Interviewer: The target is a DUF6950 domain-containing protein from unclassified Caudoviricetes, and this sequence may be just one domain of it: MRIQNWPRVIADQIKEHSNIPFEWGKKDCCLAVADIVNLYAGFDIAEDFRGKYKTLLGSKRALKTYGQGDIKSTIDTMMTEIPVEEAGRGDLALVKTEAGESLAILFSTRAWAMGENGMVALTMDKVICTWRVE

The starting binder is a nanobody: EVQLVESGGGLVQTGGSLRLSCTASGSVSLSGETGWYRQVPGTQYELVAGITFFGGKKYEDSVKGRFTISRDNAKNTLYLQMNSLKPEDTGMYYCAGDDLETLLESWGQGTQVTVSS

Co-folded model of the target and the binder:
């Protein structure tokens, strides 16, 4: 469940992640977003993956071993997918980039995802699907 | 500095219509998740009508079928067409958008709507 001041938490966390280097298994395209969701919504979507990989290849193997094979199928077991037309601030998104799939948080007209040197703002046309964050 | 300006409120009789407008400037955007909120004296703020990030429209049950939200991105302007007004629609109406510098939602100063019996 979202905490009372959740919008400020998201805004602060996006700013705190503005200069954090991308690191597989710590602050990557999924774990960085999972960390922020845990702070404002009180559940860790990445709990089973922590400490299980340190590389891109390791992350794919972890998705098969501890997840459902890919990001979307794994998140679908934990959260309710919603029509993208219904998604709002603080909801979780899957985005597609040239580098692959990433999790993102919808906030302030953008989808915020972890890039090479911190959180970056992606336009909504990058959004593939969305899940409700309660 | 004022970056969201509401207009179009006023006094109207039951059954009448009003059209509210809200224009954004500076760092505030109405092109994402945006909407109209109202506060009836002595109550909390409630969403009256909204537009989601992807263009979906939503309405509070008591106004569905009577109010229509729309926006004009070229003019950075949000509208609320209010038809078949009732005394319970009386309140201060606020436009809300995103401040892209703070990342937080920003609200205007409000426009008063008063519906007489």
């Amino acid at each position: 469940m979202r905490i009372q001041n959740w919008p400020r938490v998201i805004a602060d966390q996006i700013k705190e992640h503005s200069n954090i280097p991308f690191e597989w298994g710590k602050k990557d395209c999924c774990l960085a977003v999972a960390d922020i969701v845990n702070l404002y919504a009180g559940f860790d979507i990445a709990e089973d993956f922590r400490g299980k990989y340190k590389t891109l290849l390791g992350s794919k193997r972890a998705l098969k071993t501890y997840g459902q094979g890919d990001i979307k199928s794994t998140i679908d077991t934990m959260m309710t997918e919603i029509p993208v037309e219904e998604a709002g601030r603080g909801d979780l998104a899957l985005v597609k980039t040239e580098a692959g799939e990433s999790l993102a948080i919808l906030f302030s007209t953008r989808a915020w995802a972890m890039g090479e040197n911190g959180m970056v703002a992606l336009t909504m046309d990058k959004v593939i699907c969305t899940w409700r964050v309660e | 500095e004022v970056q969201l300006v509401e207009s179009g409120g006023g006094l109207v009789q039951t059954g009448g219509s009003l059209r509210l407008s809200c224009t954004a400037s500076g760092s505030v955007s109405l092109s994402g998740e945006t909407g109209w909120y109202r506060q009836v004296p002595g109550t909390q703020y409630e969403l009256v009508a909204g537009i989601t990030f992807f263009g979906g429209k939503k309405y509070e049950d008591s106004v569905k079928g009577r109010f229509t939200i729309s926006r004009d991105n070229a003019k950075n302007t949000l509208y609320l067409q209010m038809n078949s007004l009732k005394p319970e629609d009386t309140g201060m109406y606020y436009c809300a958008g995103d401040d892209l510098e703070t990342l937080l939602e920003s609200w205007g100063q409000g426009t008063q709507v008063t519906v007489s019996s």

Numbering runs sequentially along each chain, without an antibody scheme. How does the nanobody sit?

Designer: All structures and outcomes here come from computation, and none has been measured. The nanobody's Glu33 in CDR1 and Asp98 and Glu105 in CDR3 form salt bridges with target Arg89. In CDR2, Thr52 hydrogen-bonds to the backbone of target Glu85, while Phe53 and Phe54 cover a patch around target Met124. Leu103 and Leu104 of CDR3 lie against the target helix bearing Ala11. Each trial is compared with the reference, the best design so far.

Interviewer: What happens with Asp99 to Phe, in CDR3?

Designer: That variant is predicted to bind much more weakly. Asp99 only grazes target Ser108, yet with Phe the complex has no reliable placement. So slight a contact explains little; the aromatic ring may disturb the loop's shape.

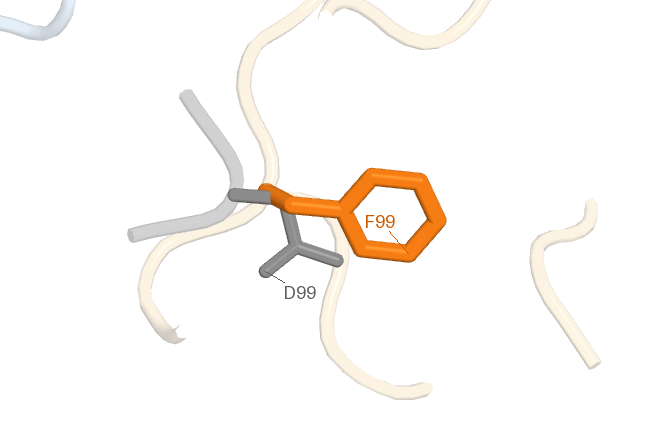
Asp99 to Phe, with the old side chain gray and the new one orange; target residues, blue in the close-ups, are too distant to appear here. These views use one predicted model apiece and draw its polar contacts as dashes; the text counts only contacts that most of the models share.

Interviewer: And Leu104 to Trp?

Designer: Much weaker binding is predicted. Leu104 rests against target Pro7, Arg8 and Ala11, and Trp leaves the binding arrangement uncertain. Both are hydrophobic, but the broad indole probably cannot fit where leucine meets the helix.

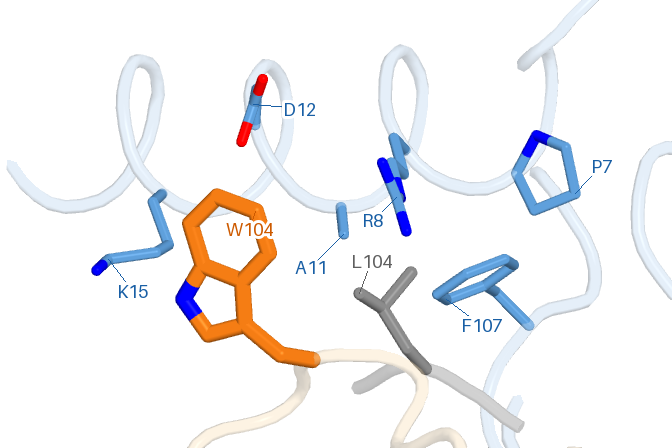
Leu104 to Trp, near target Pro7, Arg8, Ala11 and Phe107.

Interviewer: What about its neighbor, Leu103 to Glu?

Designer: This design is expected to bind far more weakly. Leu103 nestles among target Ala11, Ile14, Lys15, Phe107, Ser108 and Trp112, and its backbone hydrogen-bonds to Ser108. Glu yields no dependable pose, plausibly because a carboxylate is costly to bury in such a nonpolar pocket.

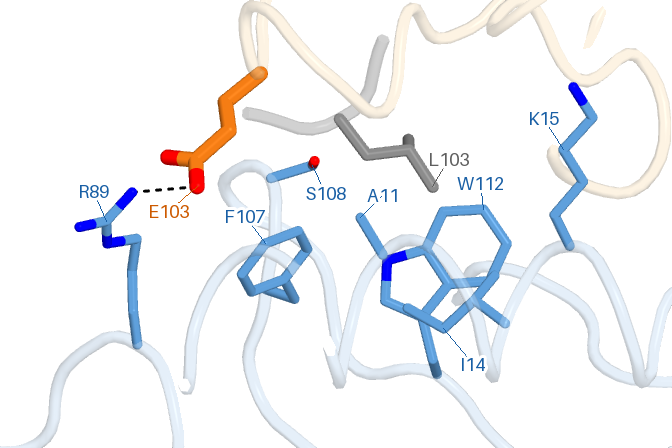
Leu103 to Glu, among target Ala11, Ile14, Phe107 and Trp112.

Interviewer: How does Glu105 to Gln fare?

Designer: It is predicted to bind more tightly and becomes the reference. Gln still lies against target Arg89, but the salt bridge goes, as does Leu103's backbone hydrogen bond to target Ser108. Those losses don't explain a gain. Perhaps, with the nanobody's Glu33 and Asp98 already pairing with Arg89, a neutral amide eases the crowding of negative charge.

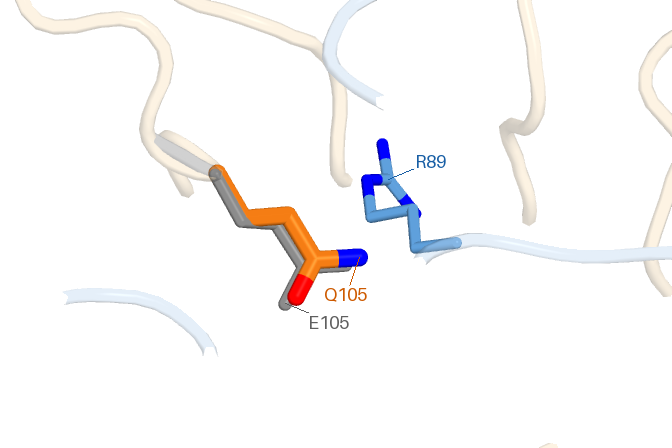
Glu105 to Gln, beside target Arg89.

Interviewer: With Gln105 carried forward, what does Leu100 to Ile do?

Designer: The prediction is weaker binding. In the reference, this CDR3 leucine only brushes target Ser108 and Thr109, and Ile keeps just the touch on Ser108. Branching closer to the backbone may suit the loop less well.

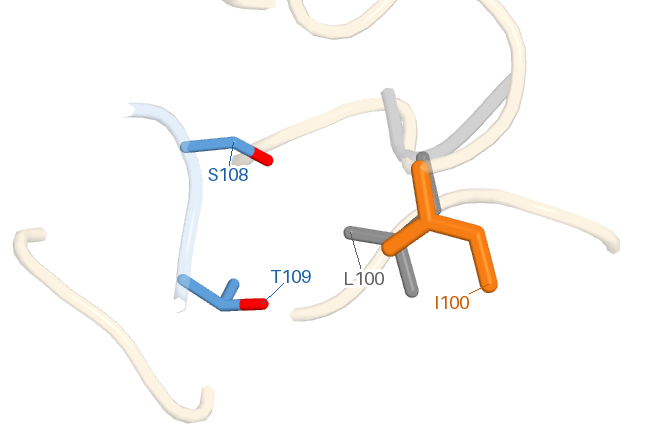
Leu100 to Ile, near target Ser108 and Thr109.

Interviewer: What comes of Asp98 to Glu?

Designer: The nanobody is predicted to bind much more weakly. Asp98 pairs with target Arg89 while fitting against Ser108 and Thr109. Glu preserves the charge, but no convincing pose emerges, suggesting that its extra methylene misplaces the carboxylate.

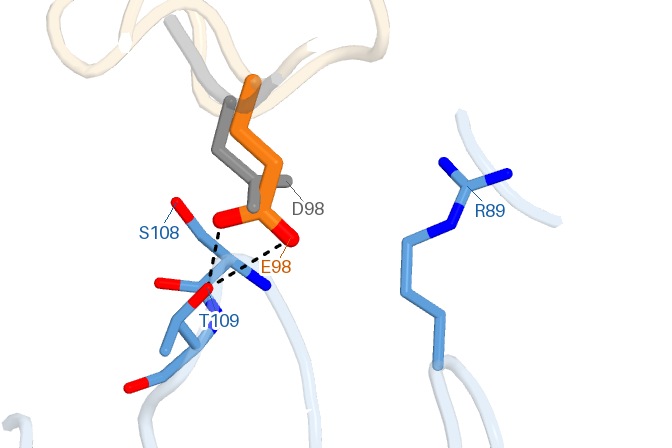
Asp98 to Glu, with target Arg89, Ser108 and Thr109.

Interviewer: Over in CDR1, how about Ser31 to Tyr?

Designer: Predicted binding is far weaker. Ser31 makes glancing contact with target Thr109, whereas Tyr finds no consistent contact with the target. That hardly accounts for the drop, though the ring might unsettle CDR1.

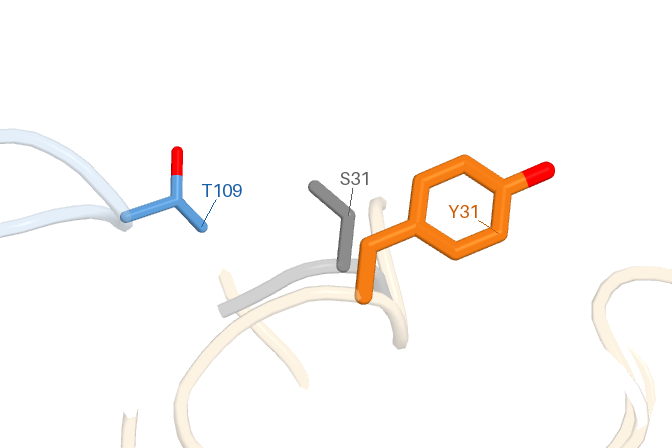
Ser31 to Tyr, near target Thr109.

Interviewer: And Gly32 to Val?

Designer: It too is expected to bind much more weakly. Gly32 skims target Thr109, and with Val the nanobody cannot be placed confidently. Glycine may provide clearance, or a backbone conformation that positions the adjacent Glu33.

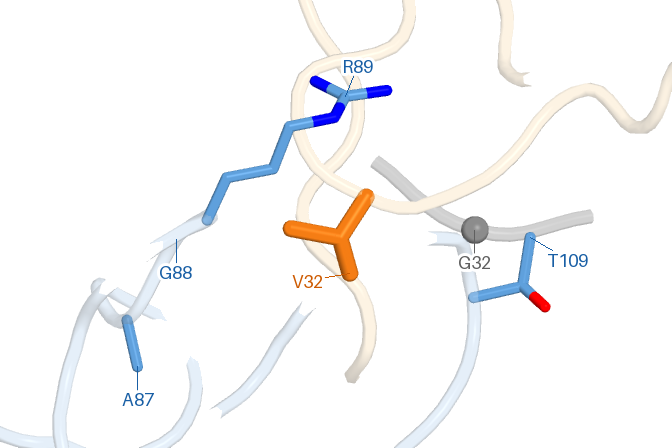
Gly32 to Val, overlaid on the earlier design's pose, near target Ala87, Gly88, Arg89 and Thr109.

Interviewer: What does Thr52 to Ser do in CDR2?

Designer: That replacement is predicted to bind more weakly. Ser retains the hydrogen bond to the backbone of target Glu85 but loses threonine's packing against that residue. The methyl group seems to add something the hydroxyl alone cannot.

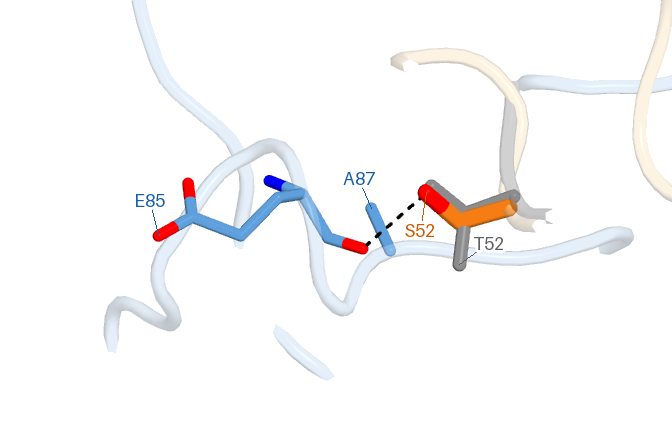
Thr52 to Ser, beside target Glu85 and Ala87.

Interviewer: Back in CDR3, what about Asp98 to Gly?

Designer: Far weaker binding is predicted. Gly removes the side chain that pairs with target Arg89 and meets Ser108 and Thr109, and the pose becomes uncertain. Together with the Glu result, this suggests that both aspartate's charge and its length matter.

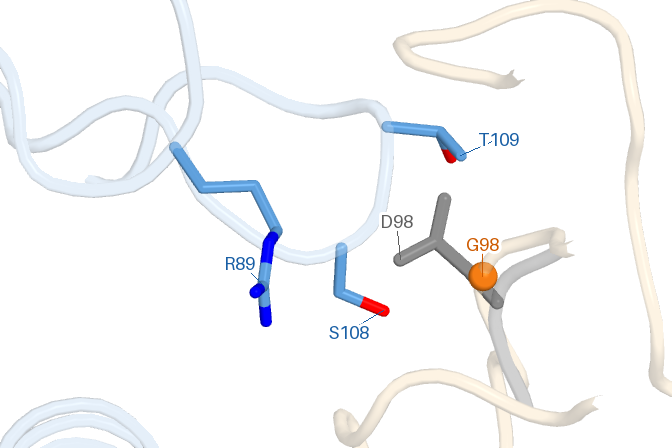
Asp98 to Gly, facing target Arg89, Ser108 and Thr109.

Interviewer: How does Thr102 to Asp turn out?

Designer: The variant is predicted to bind much more weakly. Thr102 lightly touches target Ala11 and Lys15; Asp grazes only Ala11. The nanobody's Asp98 trades packing on target Thr109 for hydrogen bonds to it, and Leu103 regains its backbone bond to target Ser108. These contacts leave the drop unexplained, though another charge in an acidic loop may be unfavorable. Added hydrogen bonds need not improve a design.

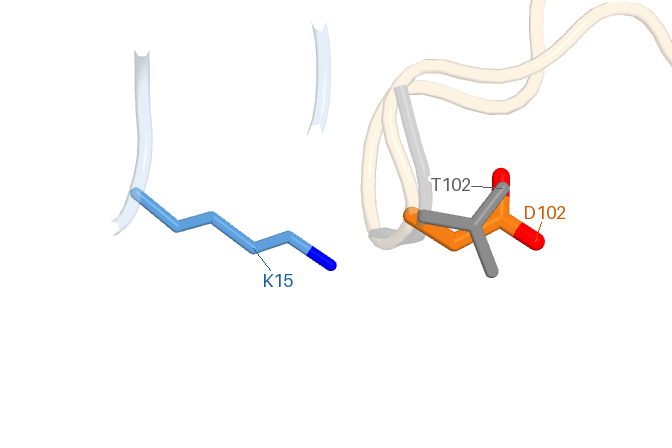
Thr102 to Asp, near target Lys15.

Interviewer: And Asp99 to Glu?

Designer: Binding is expected to be weaker. The faint contact with target Ser108 disappears, and Glu makes no lasting one. Since Phe also does poorly here, the short aspartate may help shape CDR3.

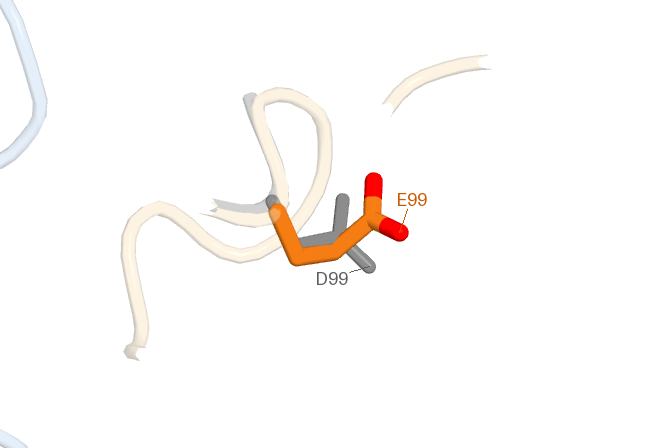
Asp99 to Glu, with no target residue near enough to show.

Interviewer: What happens with Gly97 to Met?

Designer: It is predicted to bind far more weakly. Gly97, at the base of CDR3, scarcely meets target Arg89, and Met gives no trustworthy pose. There may be no room for a long side chain next to the nanobody's Asp98.

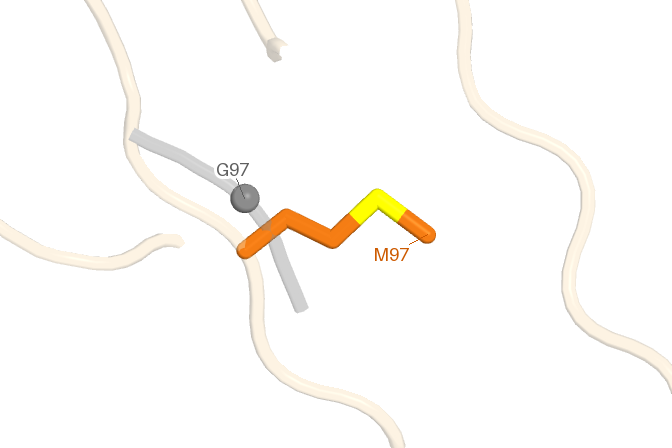
Gly97 to Met, with no target residue within drawing range.

Interviewer: What about Leu103 to Met?

Designer: The model has it binding more weakly. Met keeps contact with target Ile14, Phe107, Ser108 and Trp112, but both it and the nanobody's Leu104 lose target Ala11. The pocket apparently tolerates a nonpolar replacement better than Glu, while favoring leucine's branched shape.

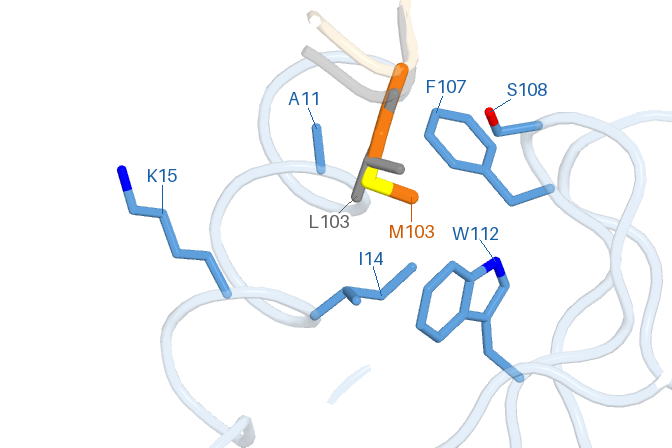
Leu103 to Met, among target Ala11, Ile14, Phe107 and Trp112.

Interviewer: And Phe53 to Gln, in CDR2?

Designer: This is predicted to bind more tightly and becomes the reference. Phe contacts target Gly88, Arg89, Leu106, Phe107, Thr109 and Met124. Gln keeps only Thr109 and Met124, but adds a hydrogen bond to the Thr109 backbone. The nanobody's Phe54 now reaches target Leu106, and Thr52 shifts its packing from target Glu85 to Glu86. The amide may satisfy a backbone group that the ring cannot, while Phe54 takes over some nonpolar contact.

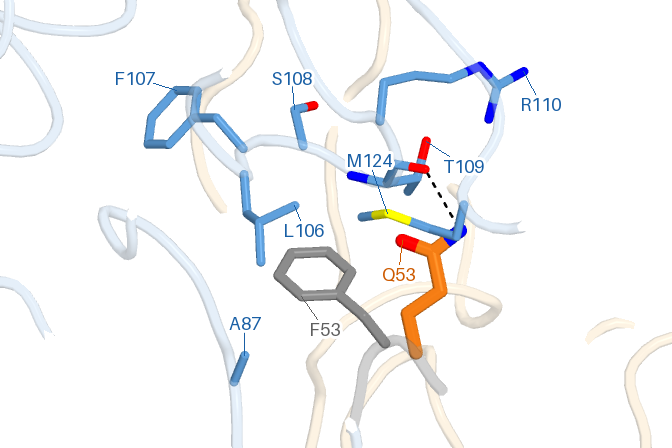
Phe53 to Gln, near target Leu106, Phe107, Thr109 and Met124.

Interviewer: Which design is best overall?

Designer: The one carrying Glu105 to Gln and Phe53 to Gln. It is predicted to bind much more tightly than the start, with a confidently modelled interface.

Its sequence is: EVQLVESGGGLVQTGGSLRLSCTASGSVSLSGETGWYRQVPGTQYELVAGITQFGGKKYEDSVKGRFTISRDNAKNTLYLQMNSLKPEDTGMYYCAGDDLETLLQSWGQGTQVTVSS

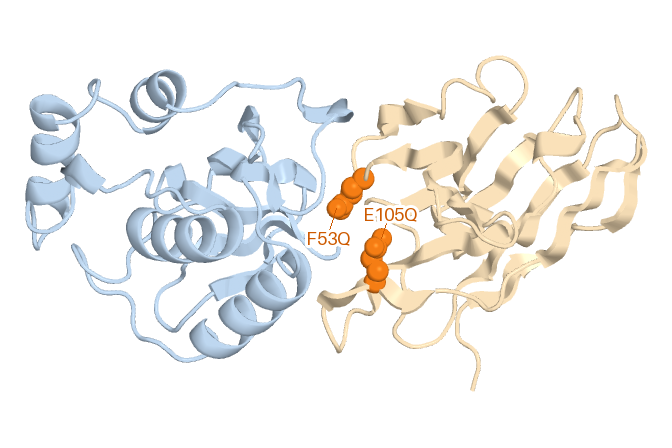
The whole final complex, with the target pale blue, the nanobody pale orange, and Gln53 and Gln105 as orange spheres.

Interviewer: What does this target want from a binder?

Designer: The predictions favor a short acidic side chain at binder position 98 and a neutral amide at 105, both facing target Arg89. Glu33 also pairs with that arginine, though no trial varies it. Leucines at 103 and 104 suit the nonpolar pocket and helix around target Ala11. In CDR2, the favored arrangement has Thr52 bonding to the backbone of target Glu85, Gln53 bonding to that of target Thr109, and the unvaried Phe54 covering target Val84, Leu106, Met124 and Val127.

They argue against bulk at binder positions 31, 32, 97, 99 and 104, acids at 102 and 103, and changing the length of Asp98. Even conservative replacements of Thr52, Asp99, Leu100 and Leu103 weaken predicted binding, so a similar side chain, or one that hardly meets the target, is no guarantee of a harmless change.